Scientist: The target is an Hpt domain-containing protein from Sulfurimonas.

Target sequence: MNYLINLKDIADELDFDVEDVEMIMDSFMEESKSNLKQLKIAVESNDIEQITQSSHAIKGSASNILLNDITSAAKEIEDNTREGNSIDYMGKYIKLEKLLQGLIDEE

Starting minibinder: FPELIEALSDLLQMALNTMDYAYRQNKAAGPPEKLSEAEILAFLRDFFEDRIVPRMGRKVRAYLEANQ

Computed backbone of the complex, before any changes:
């Protein structure tokens, strides 16, 4: 997988080898695709509990590998569901999906 | 305290998912990249013991220092 972010910086900060971080990133992308599918379904069905759980999972895994923009976007969704707010969750999902797609070299 | 438990749970979940991913990728791999069963299990043990366990300890230590 070719990533558009500096895995060596992440590796140095986390005290991992670059190969470890690449493996963690590959696993994260697989997990996040699954969590995004569940989040989309939950948003479409207004399943607030599942929105919270899916966004929390993405937030936690992204935070552990220092993906701050993704962490913040997932946290926004999670916090709003926990506060009982009615926001454009589909719009927030789309932003989160685009951030995750942005990690990968399309070329 | 509940925020510490949550952070440790998230880290552990990430670690376990990564290890499962690595094992499945090795199972699908072909020579010369494919590791034997003993080799992949040793790799996963080393990853967990050398990278994940110390990181969990650091999270606990940082939490205690911030809340003391």
């Amino acid at each position: 997988m070719n990533y558009l972010i500096n895995l060596k910086d992440i590796a140095d900060e986390l005290d991992f080898d670059v190969e470890d971080v690449e493996m963690i990133m590959d696993s994260f992308m697989e997990e996040s695709k699954s969590n995004l599918k569940q989040l989309k379904i939950a948003v479409e069905s207004n399943d607030i509990e599942q929105i919270t759980q899916s966004s929390h999972a993405i937030k936690g895994s992204a935070s552990n590998i220092l993906l701050n923009d993704i962490t913040s976007a997932a946290k926004e969704i999670e916090d709003n569901t926990r506060e009982g707010n009615s926001i454009d969750y589909m719009g927030k999902y789309i932003k989160l999906e685009k951030l995750l797609q942005g990690l990968i070299d399309e070329e | 305290f509940p925020e510490l438990i949550e952070a440790l749970s998230d880290l552990l979940q990430m670690a376990l998912n990564t290890m499962d991913y690595a094992y499945r990728q090795n199972k699908a791999a072909g020579p010369p990249e494919k590791l034997s069963e003993a080799e992949i299990l040793a790799f996963l043990r080393d990853f967990f013991e050398d990278r994940i366990v110390p990181r969990m300890g650091r999270k606990v230590r940082a939490y205690l220092e911030a809340n003391q």

All structures and binding changes here are computed, and none is confirmed by measurement.

How does E33->D + F43->I + R55->Q affect the binder's recognition of the target?

Colleague: Predicted recognition is essentially the same, so the starting design remains the current lead. Binder loop position 33 makes no steady contact either way. In the second helix, I43 loses the phenylalanine's packing on target M23, while Q55 trades packing on target L14 for a hydrogen bond to its backbone and contact with target F16. These may offset each other.

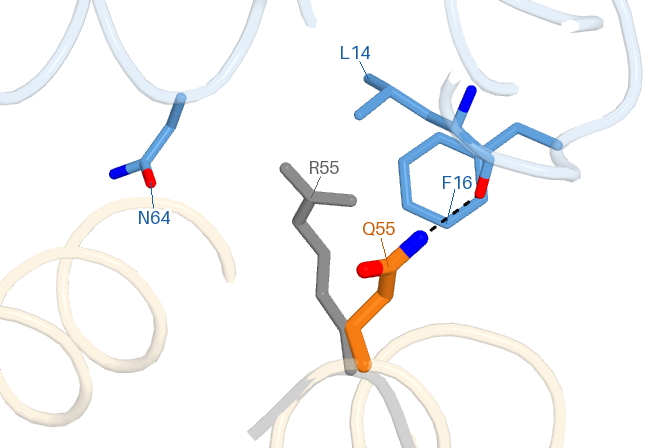
R55->Q near target L14, F16 and N64, with the old side chain gray, the new one orange and target residues blue. In every panel, a dashed line is a polar contact in that particular model; the discussion ignores those that don't recur across predictions.

Scientist: Is N17->D + R51->A a tighter or looser binder than the current lead?

Colleague: Looser, in the prediction, and its placement is uncertain. Binder N17, in the first helix, hydrogen-bonds to target S27 and E31, while R51, in the second, packs on target F16 and forms salt bridges with D17 and D20. Adding a negative charge and removing a positive one probably suits this acidic surface poorly.

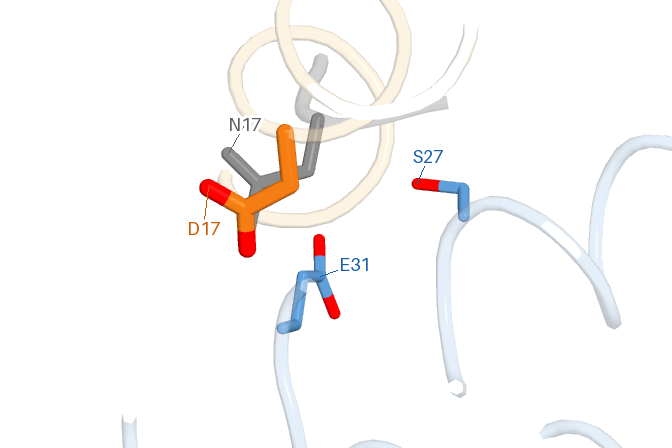
N17->D overlaid on the earlier pose, beside target S27 and E31.

Scientist: Might Q13->H + T18->I + R24->N bind more poorly?

Colleague: Yes, poorer binding is expected, with no reliable pose. Binder Q13 has no steady contact, but T18 nestles against target M23, I24 and S27, and R24 pairs with target E30. Extra bulk at 18 or the missing charge at 24 could be responsible.

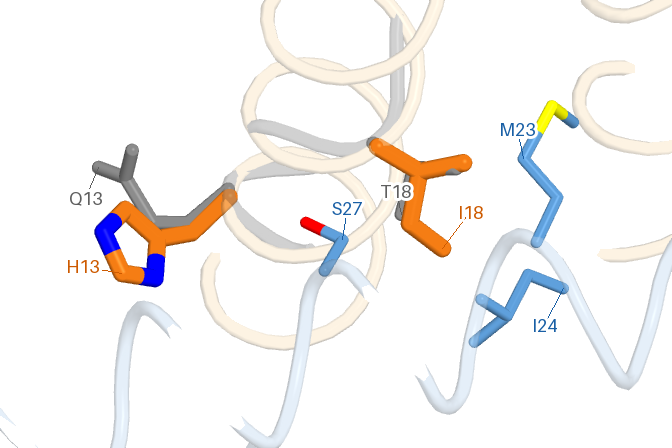
T18->I and Q13->H overlaid on the earlier pose, with target M23, I24 and S27.

Scientist: If D10->E + N17->A were the only difference, would binding remain the same?

Colleague: Yes, about the same by prediction, and the current lead stays. Binder position 10 goes from a backbone hydrogen bond with target N64 to a glancing contact. A17 keeps the backbone bond to target S27 but loses the bond to E31, while binder R55 gains one to target L14's backbone. The asparagine seems dispensable here.

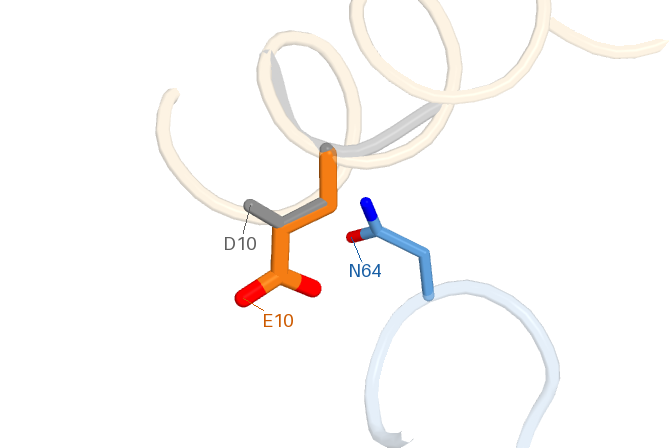
D10->E near target N64, with the old binder overlaid on the new pose.

Scientist: Is binding better after T18->Y, or not?

Colleague: It's predicted to be worse, and the binder has no clear placement. Threonine fits against target M23, I24 and S27, where a large ring probably lacks room.

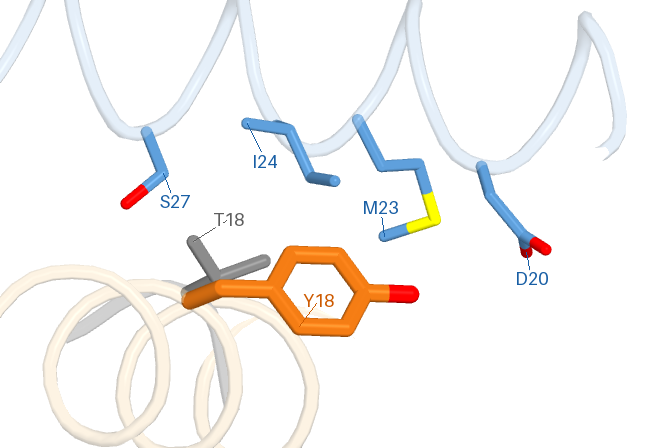
T18->Y with target D20, M23, I24 and S27.

Scientist: Should A7->E + F43->K be considered a gain-of-binding mutant?

Colleague: Yes, it gains predicted binding and becomes the current lead. The contacts don't explain why: binder position 7 has no steady partner before or after, and K43 gives up packing on target M23 without a firm replacement. Lysine may suit the acidic surroundings, but neither change is tested alone.

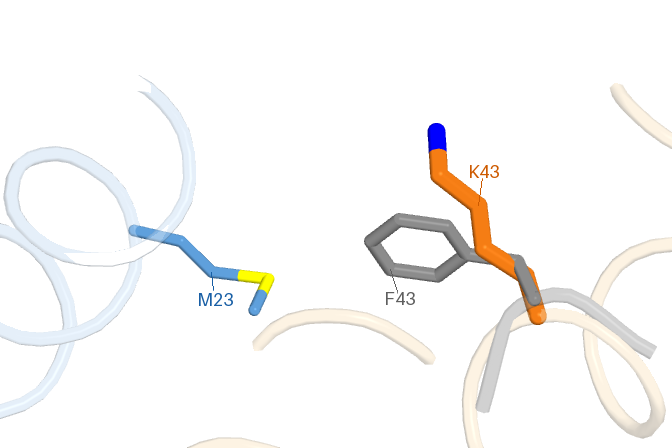
F43->K near target M23.

Scientist: What does L11->P + Y21->D do to recognition?

Colleague: Predicted recognition suffers badly, with no dependable pose. Binder L11 rests on target N64, and Y21 lies across target D26, S27 and E30. Proline probably disrupts the first helix, while aspartate replaces a broad ring with a negative charge beside two others.

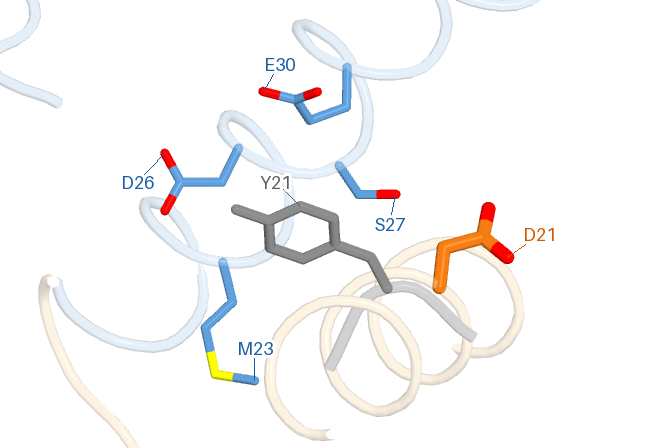
Y21->D with target M23, D26, S27 and E30.

Scientist: Is A22->G tighter or looser than the current lead?

Colleague: Looser, as modelled. The binder's alanine packs on target M23, which glycine only grazes. Losing that methyl group may cost both packing and helix stability.

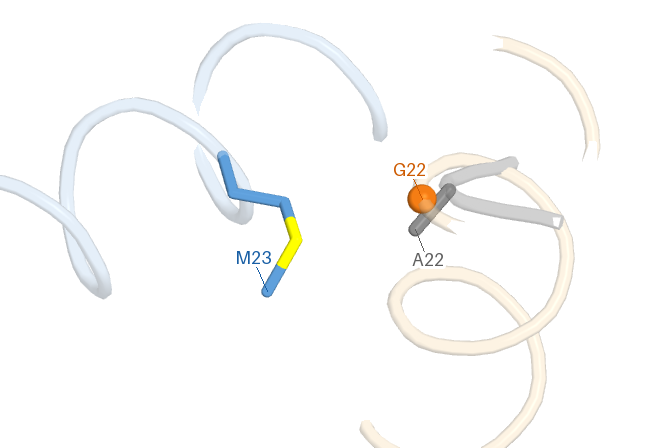
A22->G beside target M23.

Scientist: Would you expect F47->W to bind more poorly?

Colleague: Yes, much poorer binding is expected, and the pose is unresolved. Binder F47, in the second helix, sits against target D20, M23 and I24. Tryptophan is also aromatic, but its double ring may be too large for that spot.

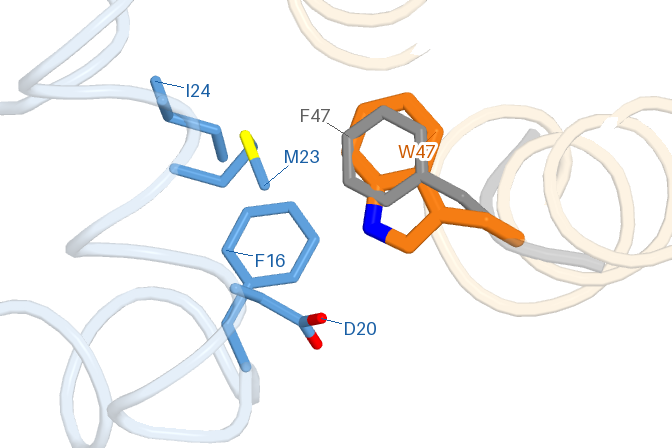
F47->W with target F16, D20, M23 and I24.

Scientist: With Y21->F as the only difference, would binding stay the same?

Colleague: No, it is predicted to decrease. Both rings pack on target D26, S27 and E30, so the contacts offer no explanation. Tyrosine's hydroxyl may simply suit this polar patch better.

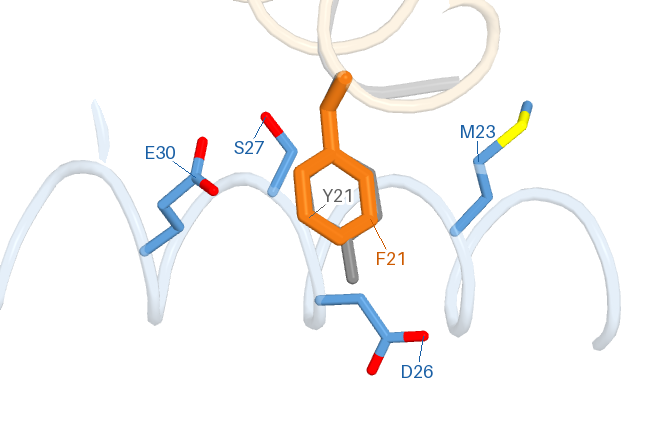
Y21->F with target M23, D26, S27 and E30.

Scientist: Is binding better after R58->Y?

Colleague: Much better, by prediction, and this mutant becomes the current lead. Binder position 58, in the second helix, loses its hydrogen bond to target L14's backbone, and the tyrosine finds no steady partner. However, neighbouring binder K59 gains a hydrogen bond to target N64. The benefit may be indirect, though the contacts hardly account for its size.

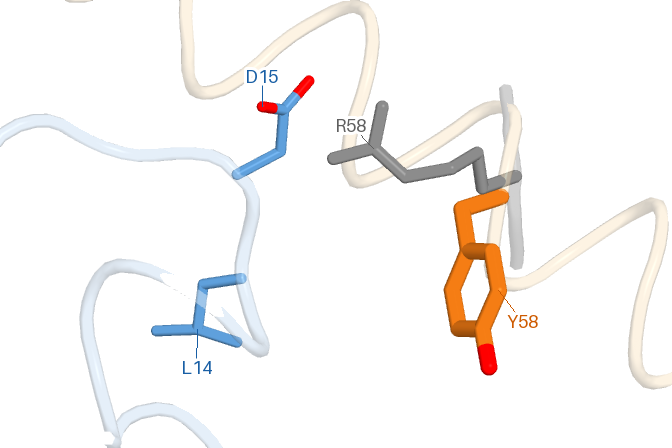
R58->Y near target L14 and D15.

Scientist: Does E6->K + K43->Q + F47->Y count as a gain of binding?

Colleague: No, it shows a large predicted loss, with no trustworthy pose. Binder E6 packs on target H56, and lysine there might have eased repulsion from target E78. Any such benefit is hidden. Q43 removes a charge that has no steady partner, while Y47 adds a hydroxyl where phenylalanine meets target D20, M23 and I24. That could crowd the site, but the causes can't be separated.

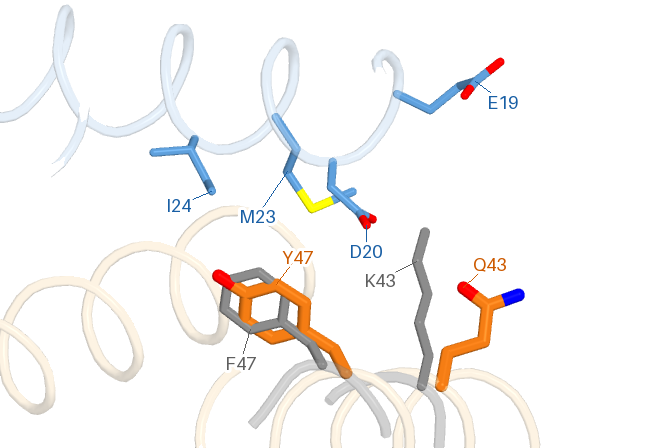
F47->Y and K43->Q with target E19, D20, M23 and I24.

Scientist: Could you help me understand the effect of A22->G + R55->Y + Y58->R?

Colleague: Predicted recognition improves, and all three changes pass into the current lead. Binder Y55 keeps the packing on target L14 and adds a hydrogen bond to target N64's backbone. The restored R58 bonds to target L14's backbone again. Binder R51 gains a bond to target D15's backbone, losing its packing on D20 but keeping the salt bridge. G22 again only brushes target M23.

Alone, glycine at 22 and arginine at 58 each fared worse than the residues they replace here. That points toward Y55, but only as an inference, since the changes may depend on one another.

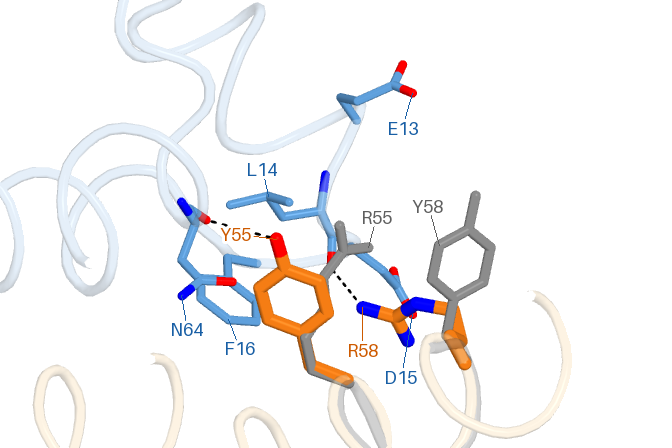
R55->Y and Y58->R with target E13, L14, D15, F16 and N64.

Scientist: Is R51->K tighter or looser?

Colleague: Neither; predicted affinity roughly matches the current lead, which keeps arginine. Lysine loses the bond to target D15's backbone but preserves the packing on F16 and salt bridges with D17 and D20. A long, positive side chain seems to be what matters.

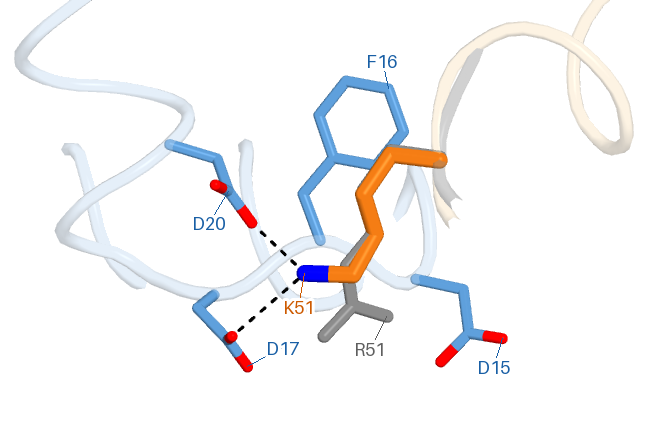
R51->K with target D15, F16, D17 and D20.

Scientist: Might L11->H + K59->S bind more poorly?

Colleague: Yes, far poorer binding is expected, without a settled pose. Both binder residues meet target N64, L11 by packing and K59 by a hydrogen bond. Histidine is more polar and differently shaped than leucine, and serine is probably too short to reach, so both supports may fail together.

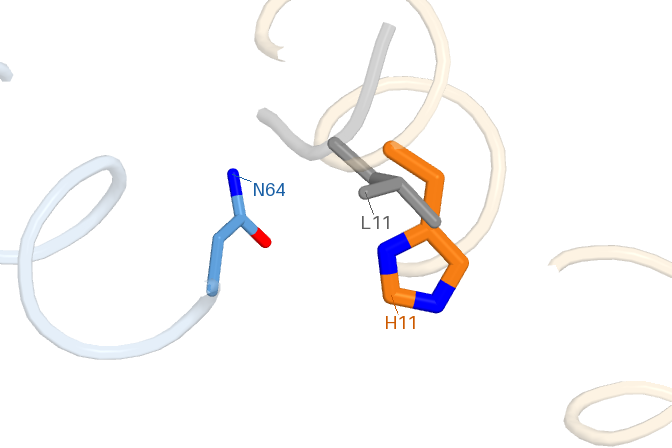
L11->H beside target N64.

Scientist: If R51->G were the only change, would binding hold steady?

Colleague: No, it would fall sharply, according to the prediction. Glycine loses the salt bridges to target D17 and D20 and the bond to D15, and scarcely reaches F16. It may also loosen the helix. Since lysine is tolerated, both charge and reach look important.

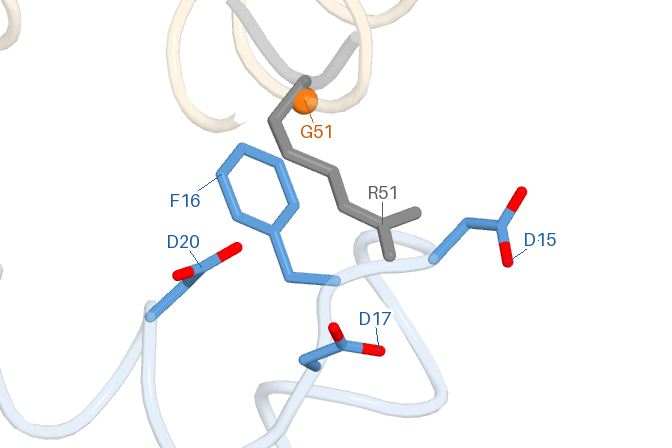
R51->G with target D15, F16, D17 and D20.

Scientist: Is binding better after L11->V + F47->K, or not?

Colleague: It's far worse, as computed. The shorter V11 makes only slight contact with target N64. K47 forms a salt bridge with target D20 but leaves M23 and I24. Binder E6 and D10 also lose their contacts with target H56, although D10 gains a backbone bond to target N64 and E6 moves away from target E78. The new charge pair apparently cannot make up for the lost packing.

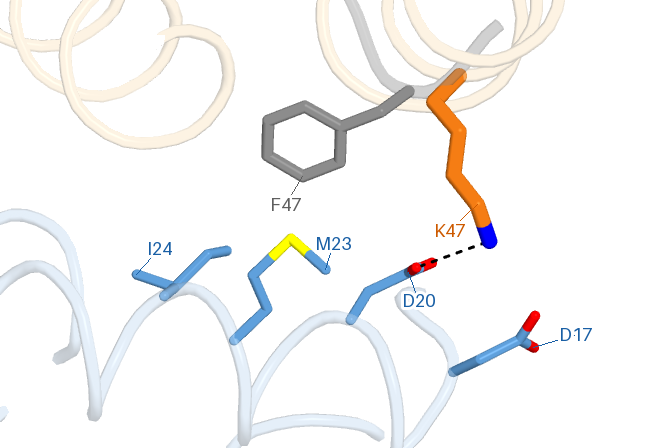
F47->K with target D17, D20, M23 and I24.

Scientist: Which design comes out best overall?

Colleague: The one carrying A7->E + A22->G + F43->K + R55->Y, with position 58 back at arginine. Its predicted binding is far better than the starting design's, and its interface is confidently modelled.

Final sequence: FPELIEELSDLLQMALNTMDYGYRQNKAAGPPEKLSEAEILAKLRDFFEDRIVPYMGRKVRAYLEANQ

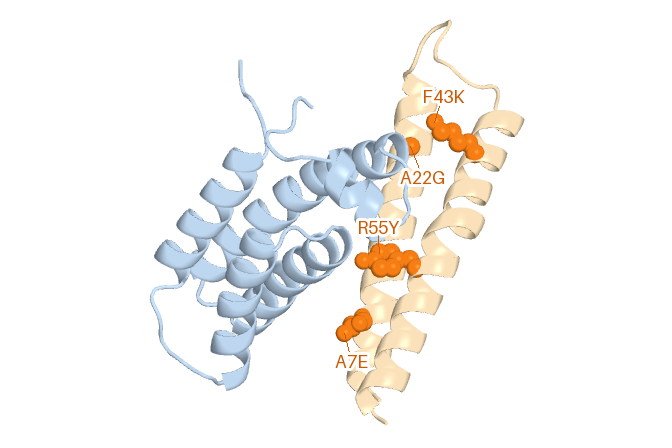
The final complex, with the target pale blue, the binder pale orange and side chains that differ from the start as orange spheres.

Scientist: So what does this target want from a binder?

Colleague: The predictions favor closely fitted packing surrounded by polar contacts. Target M23 and I24 take a small T18 and the plain ring of F47. Binder L11 and M14 cover target N64, with M14 also reaching I24 and I65, while binder I52 rests on target F16. Binder position 21 prefers tyrosine against target D26, S27 and E30.

Positive side chains meet the target's acidic residues. The clearest case is arginine or lysine at binder 51, facing target D17 and D20. In the final model, binder R24 also pairs with target E30, and binder K43 with target E19.

At the edges, binder Y55, R58 and K59 hydrogen-bond around target L14 and N64, though arginine at 58 is not a clear preference. Binder E6 and D10 bond to target H56, and E6 also pairs with the target's own K59.

The predictions argue against larger rings at binder 18 or 47, stripping the side chain from 51, and removing the hydroxyl at 21. Replacing L11 also looks risky, although every mutant that does so carries another change.